The target was NlmOI, a protein from Streptomyces. The site examined lay on strands that include residues 120–129 and on two loops, residues 42–47 and 150–155, which together present a mixture of charged and hydrophobic side chains.

Target sequence: MSISEQESTPSGEQQFTKPPAPEKMTDLNFLLGDFRAEWTNFTADPPTKGIASWNTASTFSGHAYEMTQRVPEHDLTGRFVVQWVESDSAFSGYYYDDWGNRTLLTAGGWEDGRLAFVGECIGFGKTFLLKERYEIVDENHYVKRGFVKFEENGDWIPADEVHCYRD

Starting binder, a helical miniprotein of 66 residues: MTKEEEIEEIKKIFREELKKGFSIDEIILALLRAGRQQFKVFKAFFEVLDEDGLETDIQKRRRRAA

Folding the sequences together gives this model.
């Protein structure tokens, strides 16, 4: 008999069932649900504004959260899928949309009331760095601030802000 | 000045400042601080890269990693 399946690690023996979803995924619970996303783009003078919908659900038995973003003003539908990767001690997220953009982001977790995803974005035929920083205001309201960087040792440049209100 | 004319002016500034040895980020921030619209600055910047065959450090790193 193997070391009892109930007394050993799941990886070492008759583990024929899914592992439970990482508890770290609950750090992303603020995203779950349907939100009205009020965005502001600082690249315009005056800044441009609009409304989008962000709808996030738990999927893959809790192992991933999947957000669908719809921005009617831009005729854009995007998908962001995120999971905790235990071996990396980080969240790993993938974004892609029907404009052909894609982004691979990682986040170590909450620090000082902020959750920052950072990684490479491919958009406009160019590669640059993107930071998306989340802050919870209350159970019905969170904010995401976007920053871009074009050189490795350059400064983060503020790009947009999105206030997300639970429907 | 038209939107297109302003973008061409920003491209000229970008090229001049690059020749002086300023970094891309320094130039972008200086233009934004001077009141230029971020959209026009980014559009001008991307056009300079395309027209002059230039790459940022991040673009170079991604190409080499492939």
């Amino acid at each position: 008999m193997s070391i009892s399946e109930q007394e050993s690690t799941p990886s070492g023996e008759q583990q024929f069932t899914k592992p439970p979803a990482p508890e770290k995924m609950t750090d992303l619970n603020f995203l779950l649900g349907d939100f009205r996303a009020e965005w502001t783009n600082f690249t315009a003078d005056p800044p441009t504004k609009g409304i989008a919908s962000w709808n996030t659900a738990s999927t893959f038995s809790g192992h991933a959260y999947e957000m669908t973003q719809r921005v009617p003003e831009h005729d854009l539908t995007g998908r962001f899928v995120v999971q905790w990767v235990e071996s990396d001690s980080a969240f790993s997220g993938y974004y892609y949309d029907d404009w052909g953009n894609r982004t691979l982001l990682t986040a170590g977790g909450w620090e000082d009331g902020r959750l920052a995803f950072v990684g490479e974005c491919i958009g406009f035929g160019k590669t640059f760095l993107l930071k998306e920083r989340y802050e919870i205001v209350d159970e019905n309201h969170y904010v995401k601030r976007g920053f871009v960087k074009f050189e490795e040792n350059g400064d983060w440049i503020p790009a947009d802000e999105v206030h997300c209100y639970r429907d | 000045m038209t939107k297109e004319e302003e973008i061409e002016e920003i491209k000229k500034i970008f090229r001049e400042e690059l020749k002086k040895g300023f970094s891309i980020d320094e130039i972008i921030l200086a233009l934004l601080r001077a009141g230029r619209q971020q959209f026009k600055v980014f559009k001008a910047f991307f056009e300079v890269l395309d027209e002059d065959g230039l790459e940022t450090d991040i673009q170079k790193r991604r190409r080499r990693a492939a």

All structures and binding outcomes described here were predicted by computer, not measured. Each mutant was built on the best design so far and compared with it. Target residues are identified as such, and all others belong to the binder.

The first mutant combined D25Y in helix 2 with D57R in helix 4. The starting binder could not be placed reliably on the target, so neither aspartate had known partners. With these substitutions applied, predicted binding went down. The mutant's placement was also uncertain, leaving no contacts to explain the loss.

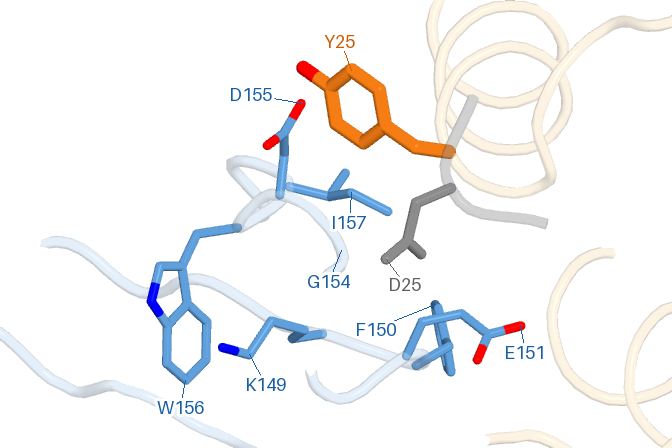
D25Y is shown near target F150, E151 and D155, with the old side chain gray, the new one orange and target residues blue. Each close-up shows one of several predicted models, with close polar atoms joined by dashes; the discussion ignores those that don't recur across predictions.

L29Y, Q38R and D50H were examined next, again at positions without known contacts. Modelled binding was diminished. No dependable binding mode emerged, and the starting design was kept.

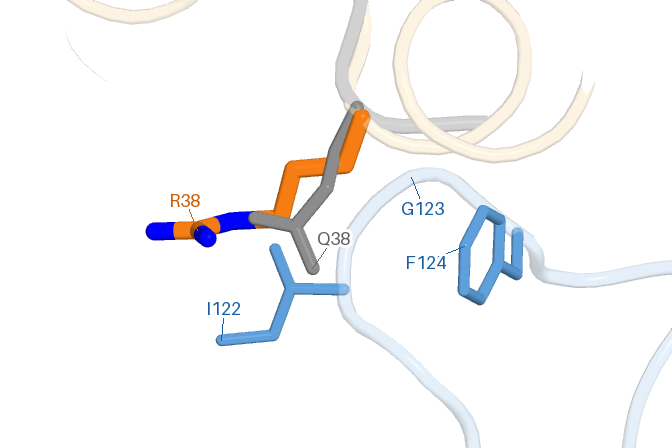
Q38R is shown near target I122, G123 and F124, with the two binders superimposed.

I24W, Q59F and R62S introduced two aromatic rings and removed a positive charge, with the old residues' partners still unknown. The computed effect on binding was unfavorable. The binder remained unplaced, so the cause was unclear.

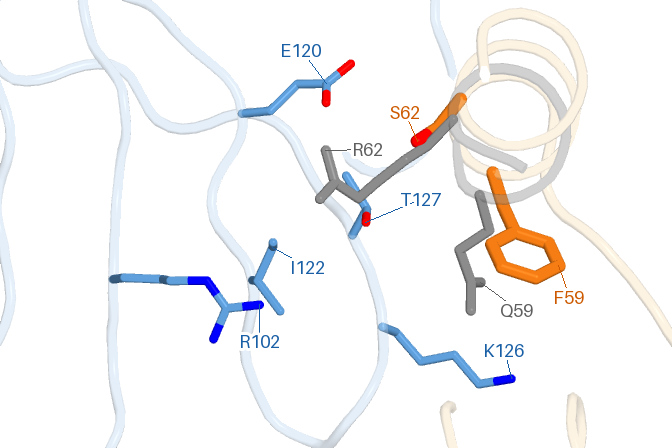
R62S and Q59F are shown near target R102, E120, I122 and T127.

K40R in helix 3 and D57S in helix 4 also replaced residues with no established contacts. The change seemed to help predicted binding, and both were carried forward. A defined interface appeared: R40 formed a salt bridge with target D45, while S57 hydrogen-bonded to target E151 and the backbone of target E152. A small, neutral hydrogen-bonding residue plausibly suited this acidic loop better than aspartate, although R40 may have contributed too.

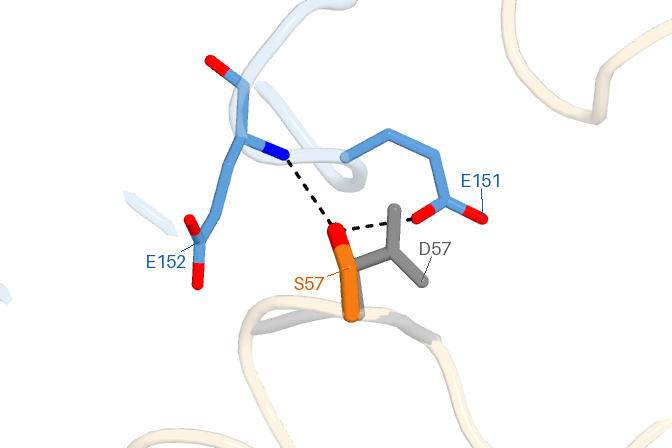
D57S is shown beside target E151 and E152.

I28K and F45Y altered two residues resting on target F150, with I28 also touching target I157. This mutant was predicted to bind far more loosely and was dropped. Its position became uncertain, probably because a charge, a hydroxyl or both were poorly tolerated against a hydrophobic patch.

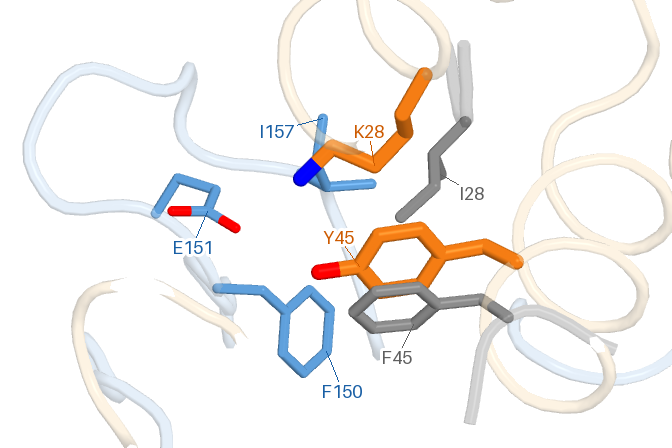
F45Y and I28K are shown near target F150, E151 and I157.

I58Y and R62K both changed helix 4. I58 had nestled against target residues 127–129 and 150–152, while R62 paired with target E120 and touched target T127. Once they were substituted, computed binding fell and the model no longer settled on an arrangement. Tyrosine may have been too bulky, or lysine a poor stand-in for arginine, and neither was kept.

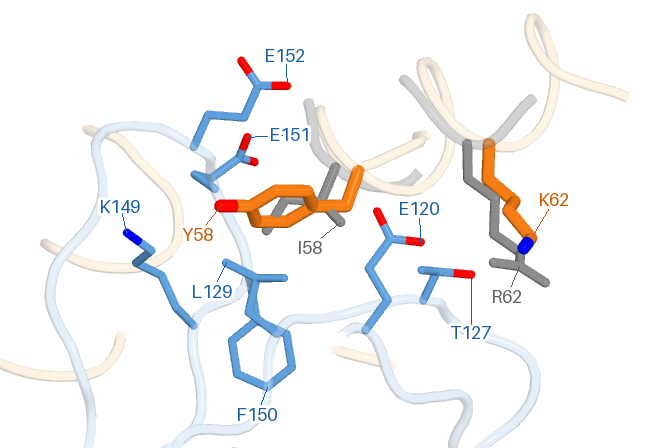
I58Y and R62K are shown among target E120, T127, L129 and F150.

F39G removed a ring lying against target A44 and D45, and A65R replaced a residue with no lasting contact. Predicted binding was enhanced, making this the best design so far. G39 only grazed the target, and R65 had no steady partner yet. Elsewhere, D25 gained hydrogen bonds to the backbone of target F150 and E151, while contacts with target F124 and K126 were lost. Removing the ring may have let the binder shift toward the 150–155 loop.

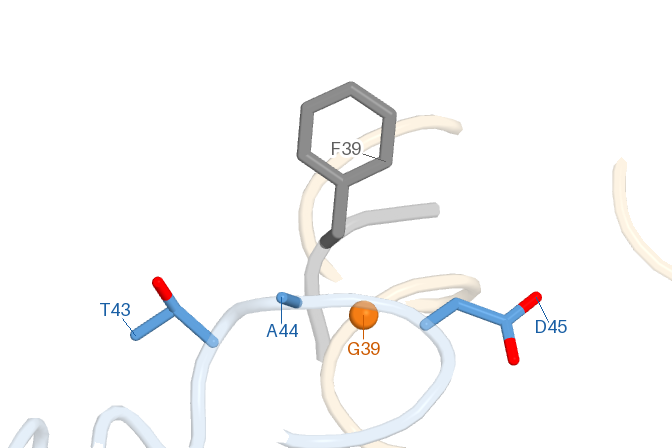
F39G is shown beside target T43, A44 and D45.

The next mutant carried D25E, L29N and I58V. D25 had hydrogen-bonded to the backbone of target F150, E151 and D155, L29 had touched target D155 and I157, and I58 lay between strand and loop. The modelled effect was favorable, and all three were retained. E25 kept the bonds to target F150 and E151 and reached target K149, N29 made little contact, and V58 kept isoleucine's partners. These contacts did not single out a cause.

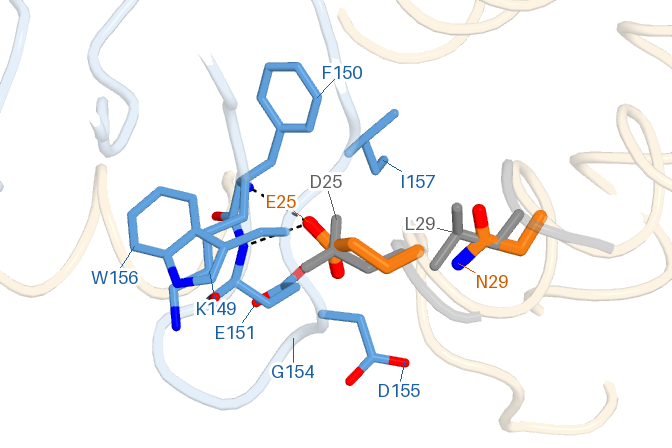
D25E and L29N are shown near target K149, F150, E151, D155 and I157.

K3H replaced a lysine paired with target D45, and Q38R replaced a glutamine that touched target F42 and hydrogen-bonded to the backbone of target P158. The change seemed to hurt predicted binding badly and was rejected. R38 preserved the glutamine's contacts, whereas H3 offered a hydrogen bond in place of the salt bridge. Lost charge pairing was one plausible cause, though the cost of arginine could not be separated out.

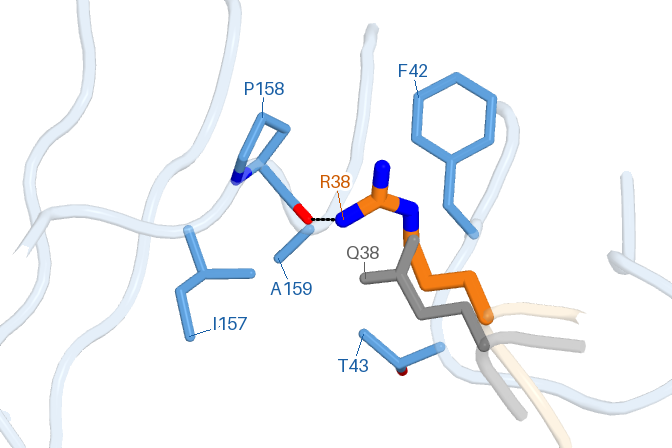
Q38R is shown near target F42, T43 and P158.

K3T changed the same lysine, together with F42L, at a binder ring that contacted target T43, V148, F150 and I157. This mutant was expected to bind much more loosely and was discarded. It could not be positioned with confidence, perhaps because threonine lacked the charge and leucine the ring's broad surface.

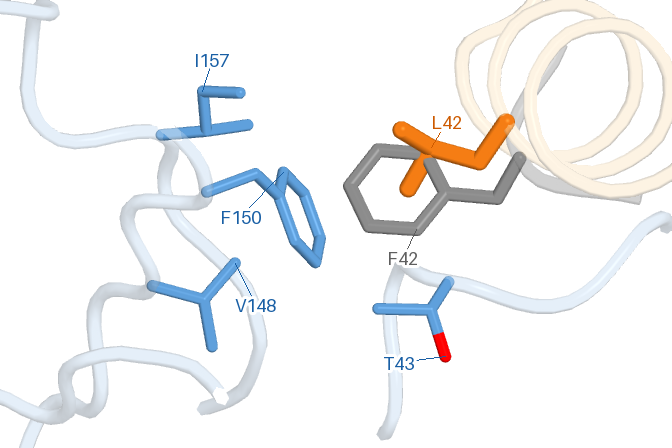
F42L is shown among target T43, V148, F150 and I157.

R61N, R62Q and R65H replaced three arginines in helix 4. By now R61 formed salt bridges with target E120 and E152, R65 paired with target E120, and R62 touched target I122 and T127 near the like-charged target R102. With the substitutions in place, predicted binding declined, so the arginines stayed. N61 hydrogen-bonded to target E152, Q62 kept its packing, and H65 had no stable contact. Losing the salt bridges probably outweighed any relief from repulsion.

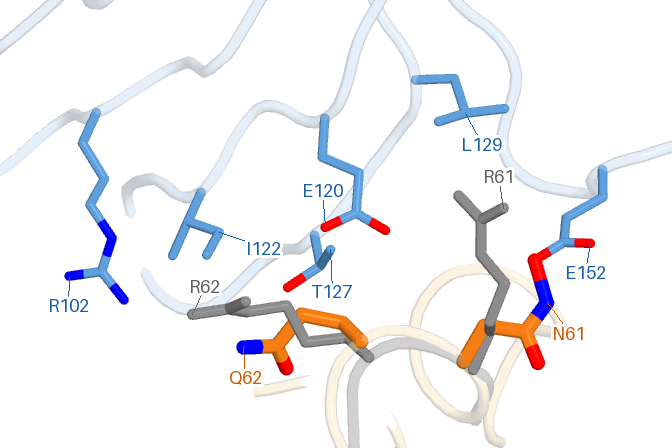
R62Q and R61N are shown near target R102, E120, T127 and E152.

I28V was examined alone, shortening a side chain that lay against target I157. Computed binding was sharply diminished, and isoleucine was retained. V28 still reached target I157, but I24 lost contact with target F150. Even one carbon less apparently disturbed the hydrophobic cluster.

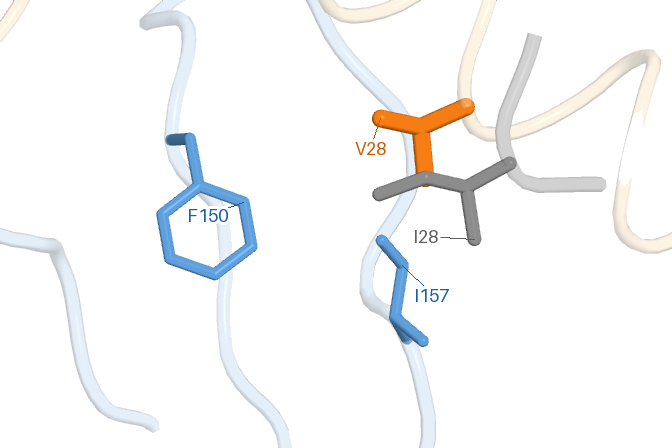
I28V is shown beside target F150 and I157.

F46L replaced a ring touching target K126 and F150, while S57P replaced the serine bonded to target E151 and E152. The predicted effect was strongly unfavorable, and both were dropped. L46 no longer reached target F150, binder F42 and T56 also lost their contacts with it, and P57 merely leaned on target E151. Proline has neither a hydroxyl nor a backbone NH, which likely explains the missing hydrogen bonds at position 57.

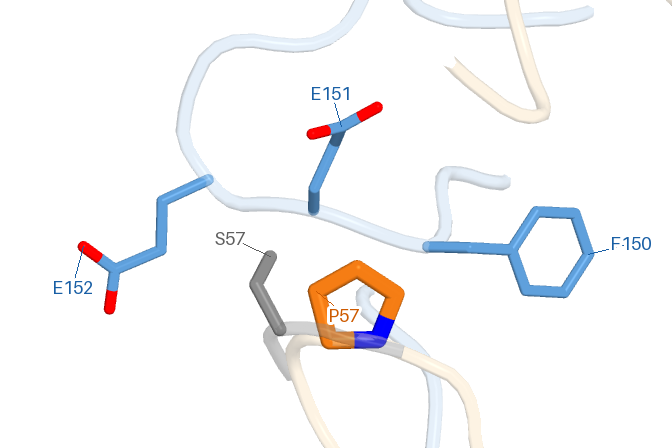
S57P is shown beside target F150, E151 and E152.

I24R put a charge where isoleucine had packed against target F150 and E151. The change seemed to do great harm to modelled binding and was rejected. No reliable complex remained. Despite the nearby glutamate, this position probably needed a hydrophobic side chain.

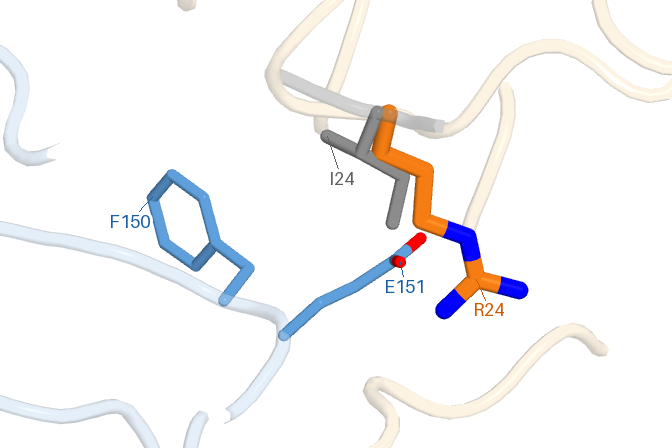
I24R is shown beside target F150 and E151.

K3R altered the lysine paired with target D45, and F45Y again added a hydroxyl to a ring touching target F150. The mutant was predicted to bind far less tightly, had no clear placement and was set aside. Since arginine preserved the charge, suspicion fell on tyrosine, although it was never tested alone.

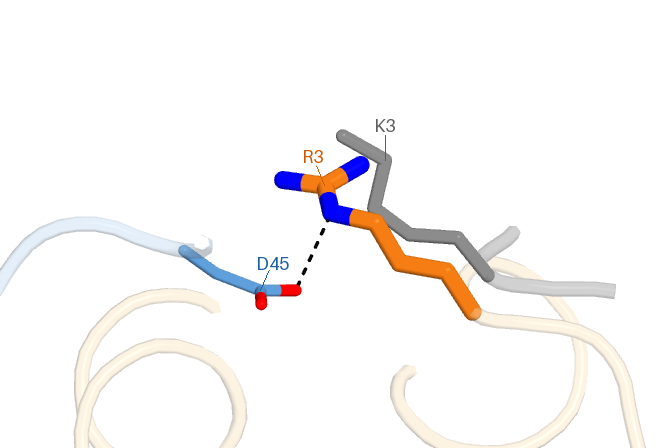
K3R is shown near target D45.

Q38V and R40H replaced the glutamine bonded to the backbone of target P158 and the arginine paired with target D45. When they were applied, computed binding dropped steeply, and neither was kept. The binder's position became doubtful, plausibly because valine's side chain cannot hydrogen-bond and histidine is mostly uncharged.

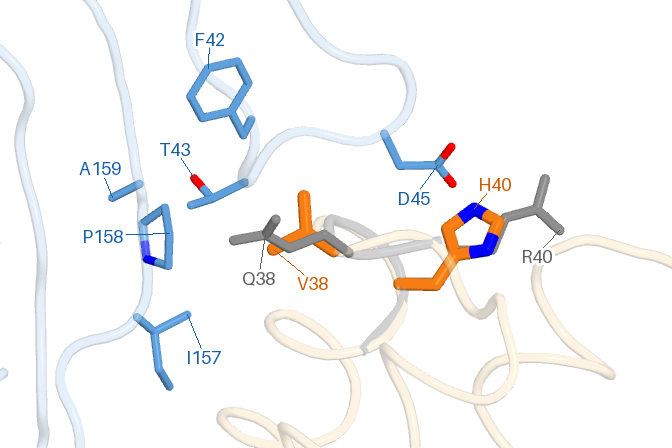
Q38V and R40H are shown near target F42, D45 and P158, with the mutant superimposed on the earlier complex.

S23V was examined at a loop position with no persistent target contact. Predicted binding was enhanced, and this became the best design so far. V23 packed against target E151, suggesting that it added useful nonpolar contact at the edge of the interface.

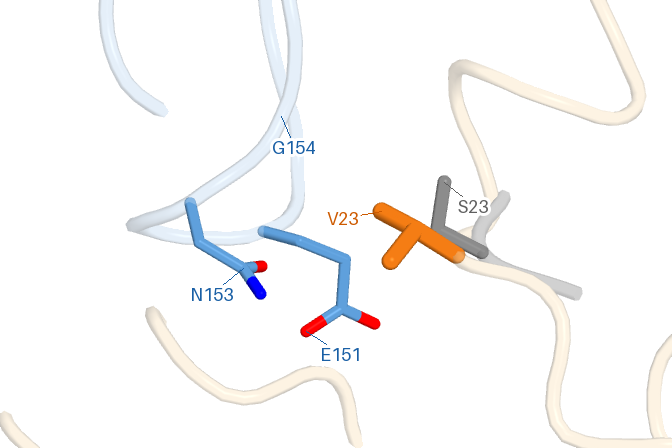
S23V is shown near target E151, N153 and G154.

Q59E and R64E made helix 4 more acidic. Q59 had touched target T127, while R64 had no regular partner. The computed effect was favorable, and both were carried forward. E59 still touched target T127 and E64 remained free, but V58 gained a backbone-to-backbone hydrogen bond with target F150. The helix may have seated better, though the substituted residues' own contacts did not explain the gain.

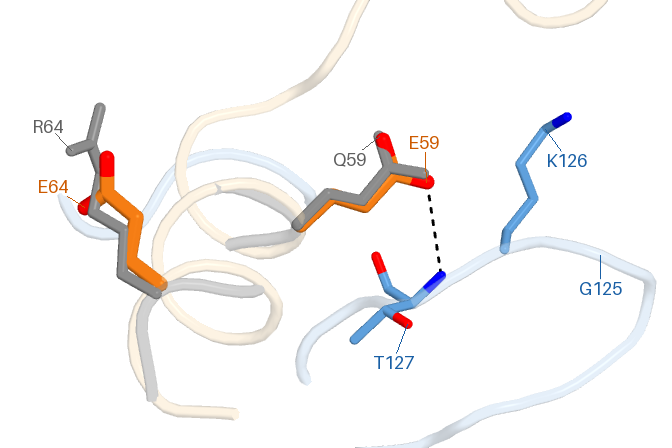
Q59E and R64E are shown with target G125, K126 and T127.

E25D, Q37R and R40Y were tried together. E25 had bonded to the backbone of target F150 and E151, Q37 to the backbone of target A44, and R40 to the charge of target D45. The change seemed to hurt predicted binding and was not kept. D25 preserved its hydrogen bonds. R37 paired with target D45 but gave up the backbone bond, and both position 40 and K3 lost their salt bridges, probably a poor exchange.

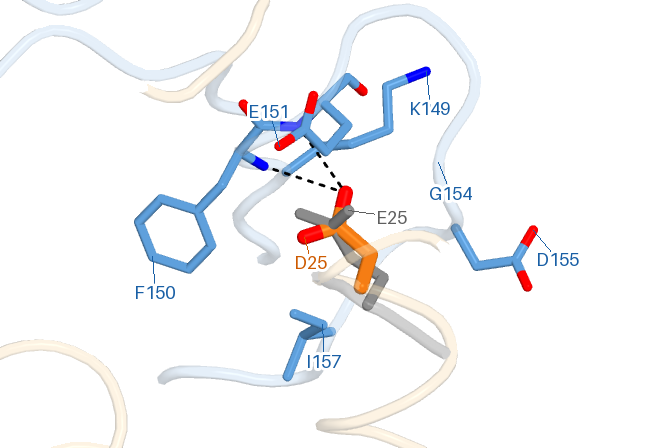
E25D is shown near target K149, F150, E151 and D155.

The best design overall was therefore the mutant that added Q59E and R64E. It also carried S23V, D25E, L29N, F39G, K40R, D57S, I58V and A65R, had a confidently modelled interface, and was predicted to bind far better than the starting binder.

Final sequence: MTKEEEIEEIKKIFREELKKGFVIEEIINALLRAGRQQGRVFKAFFEVLDEDGLETSVEKRRRERA

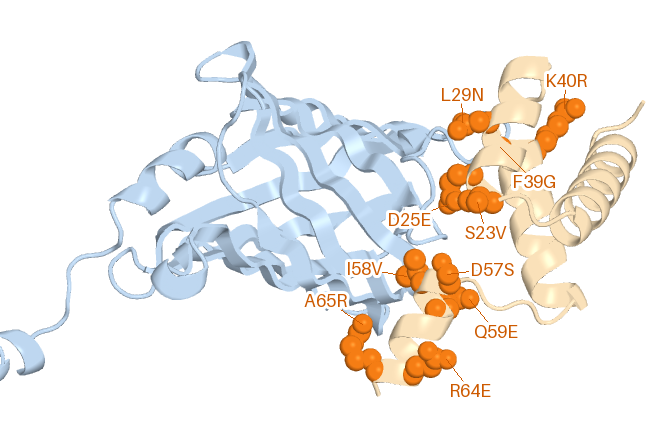
The final complex is shown with the target pale blue, the binder pale orange and side chains that differ from the start as orange spheres.

Overall, the predictions favored a hydrophobic cluster on target F150 and I157, built from I24, I28, F42, F45 and F46, with compact V58 between strand and loop and V23 at the rim. Around it they favored hydrogen bonds to the target's exposed backbone from E25, Q37, Q38, T56 and a small polar S57. Positive side chains suited the target's acids, with K3 and R40 at target D45, R61 at target E152 and R65 at target E120.

The clearest things to avoid, each tested alone, were a charge at position 24 and a shorter side chain at 28. Combined substitutions also argued, less directly, against shrinking or hydroxylating the cluster's rings, placing proline at 57 or a bulky ring at 58, and removing the positive charges that faced the target's acids.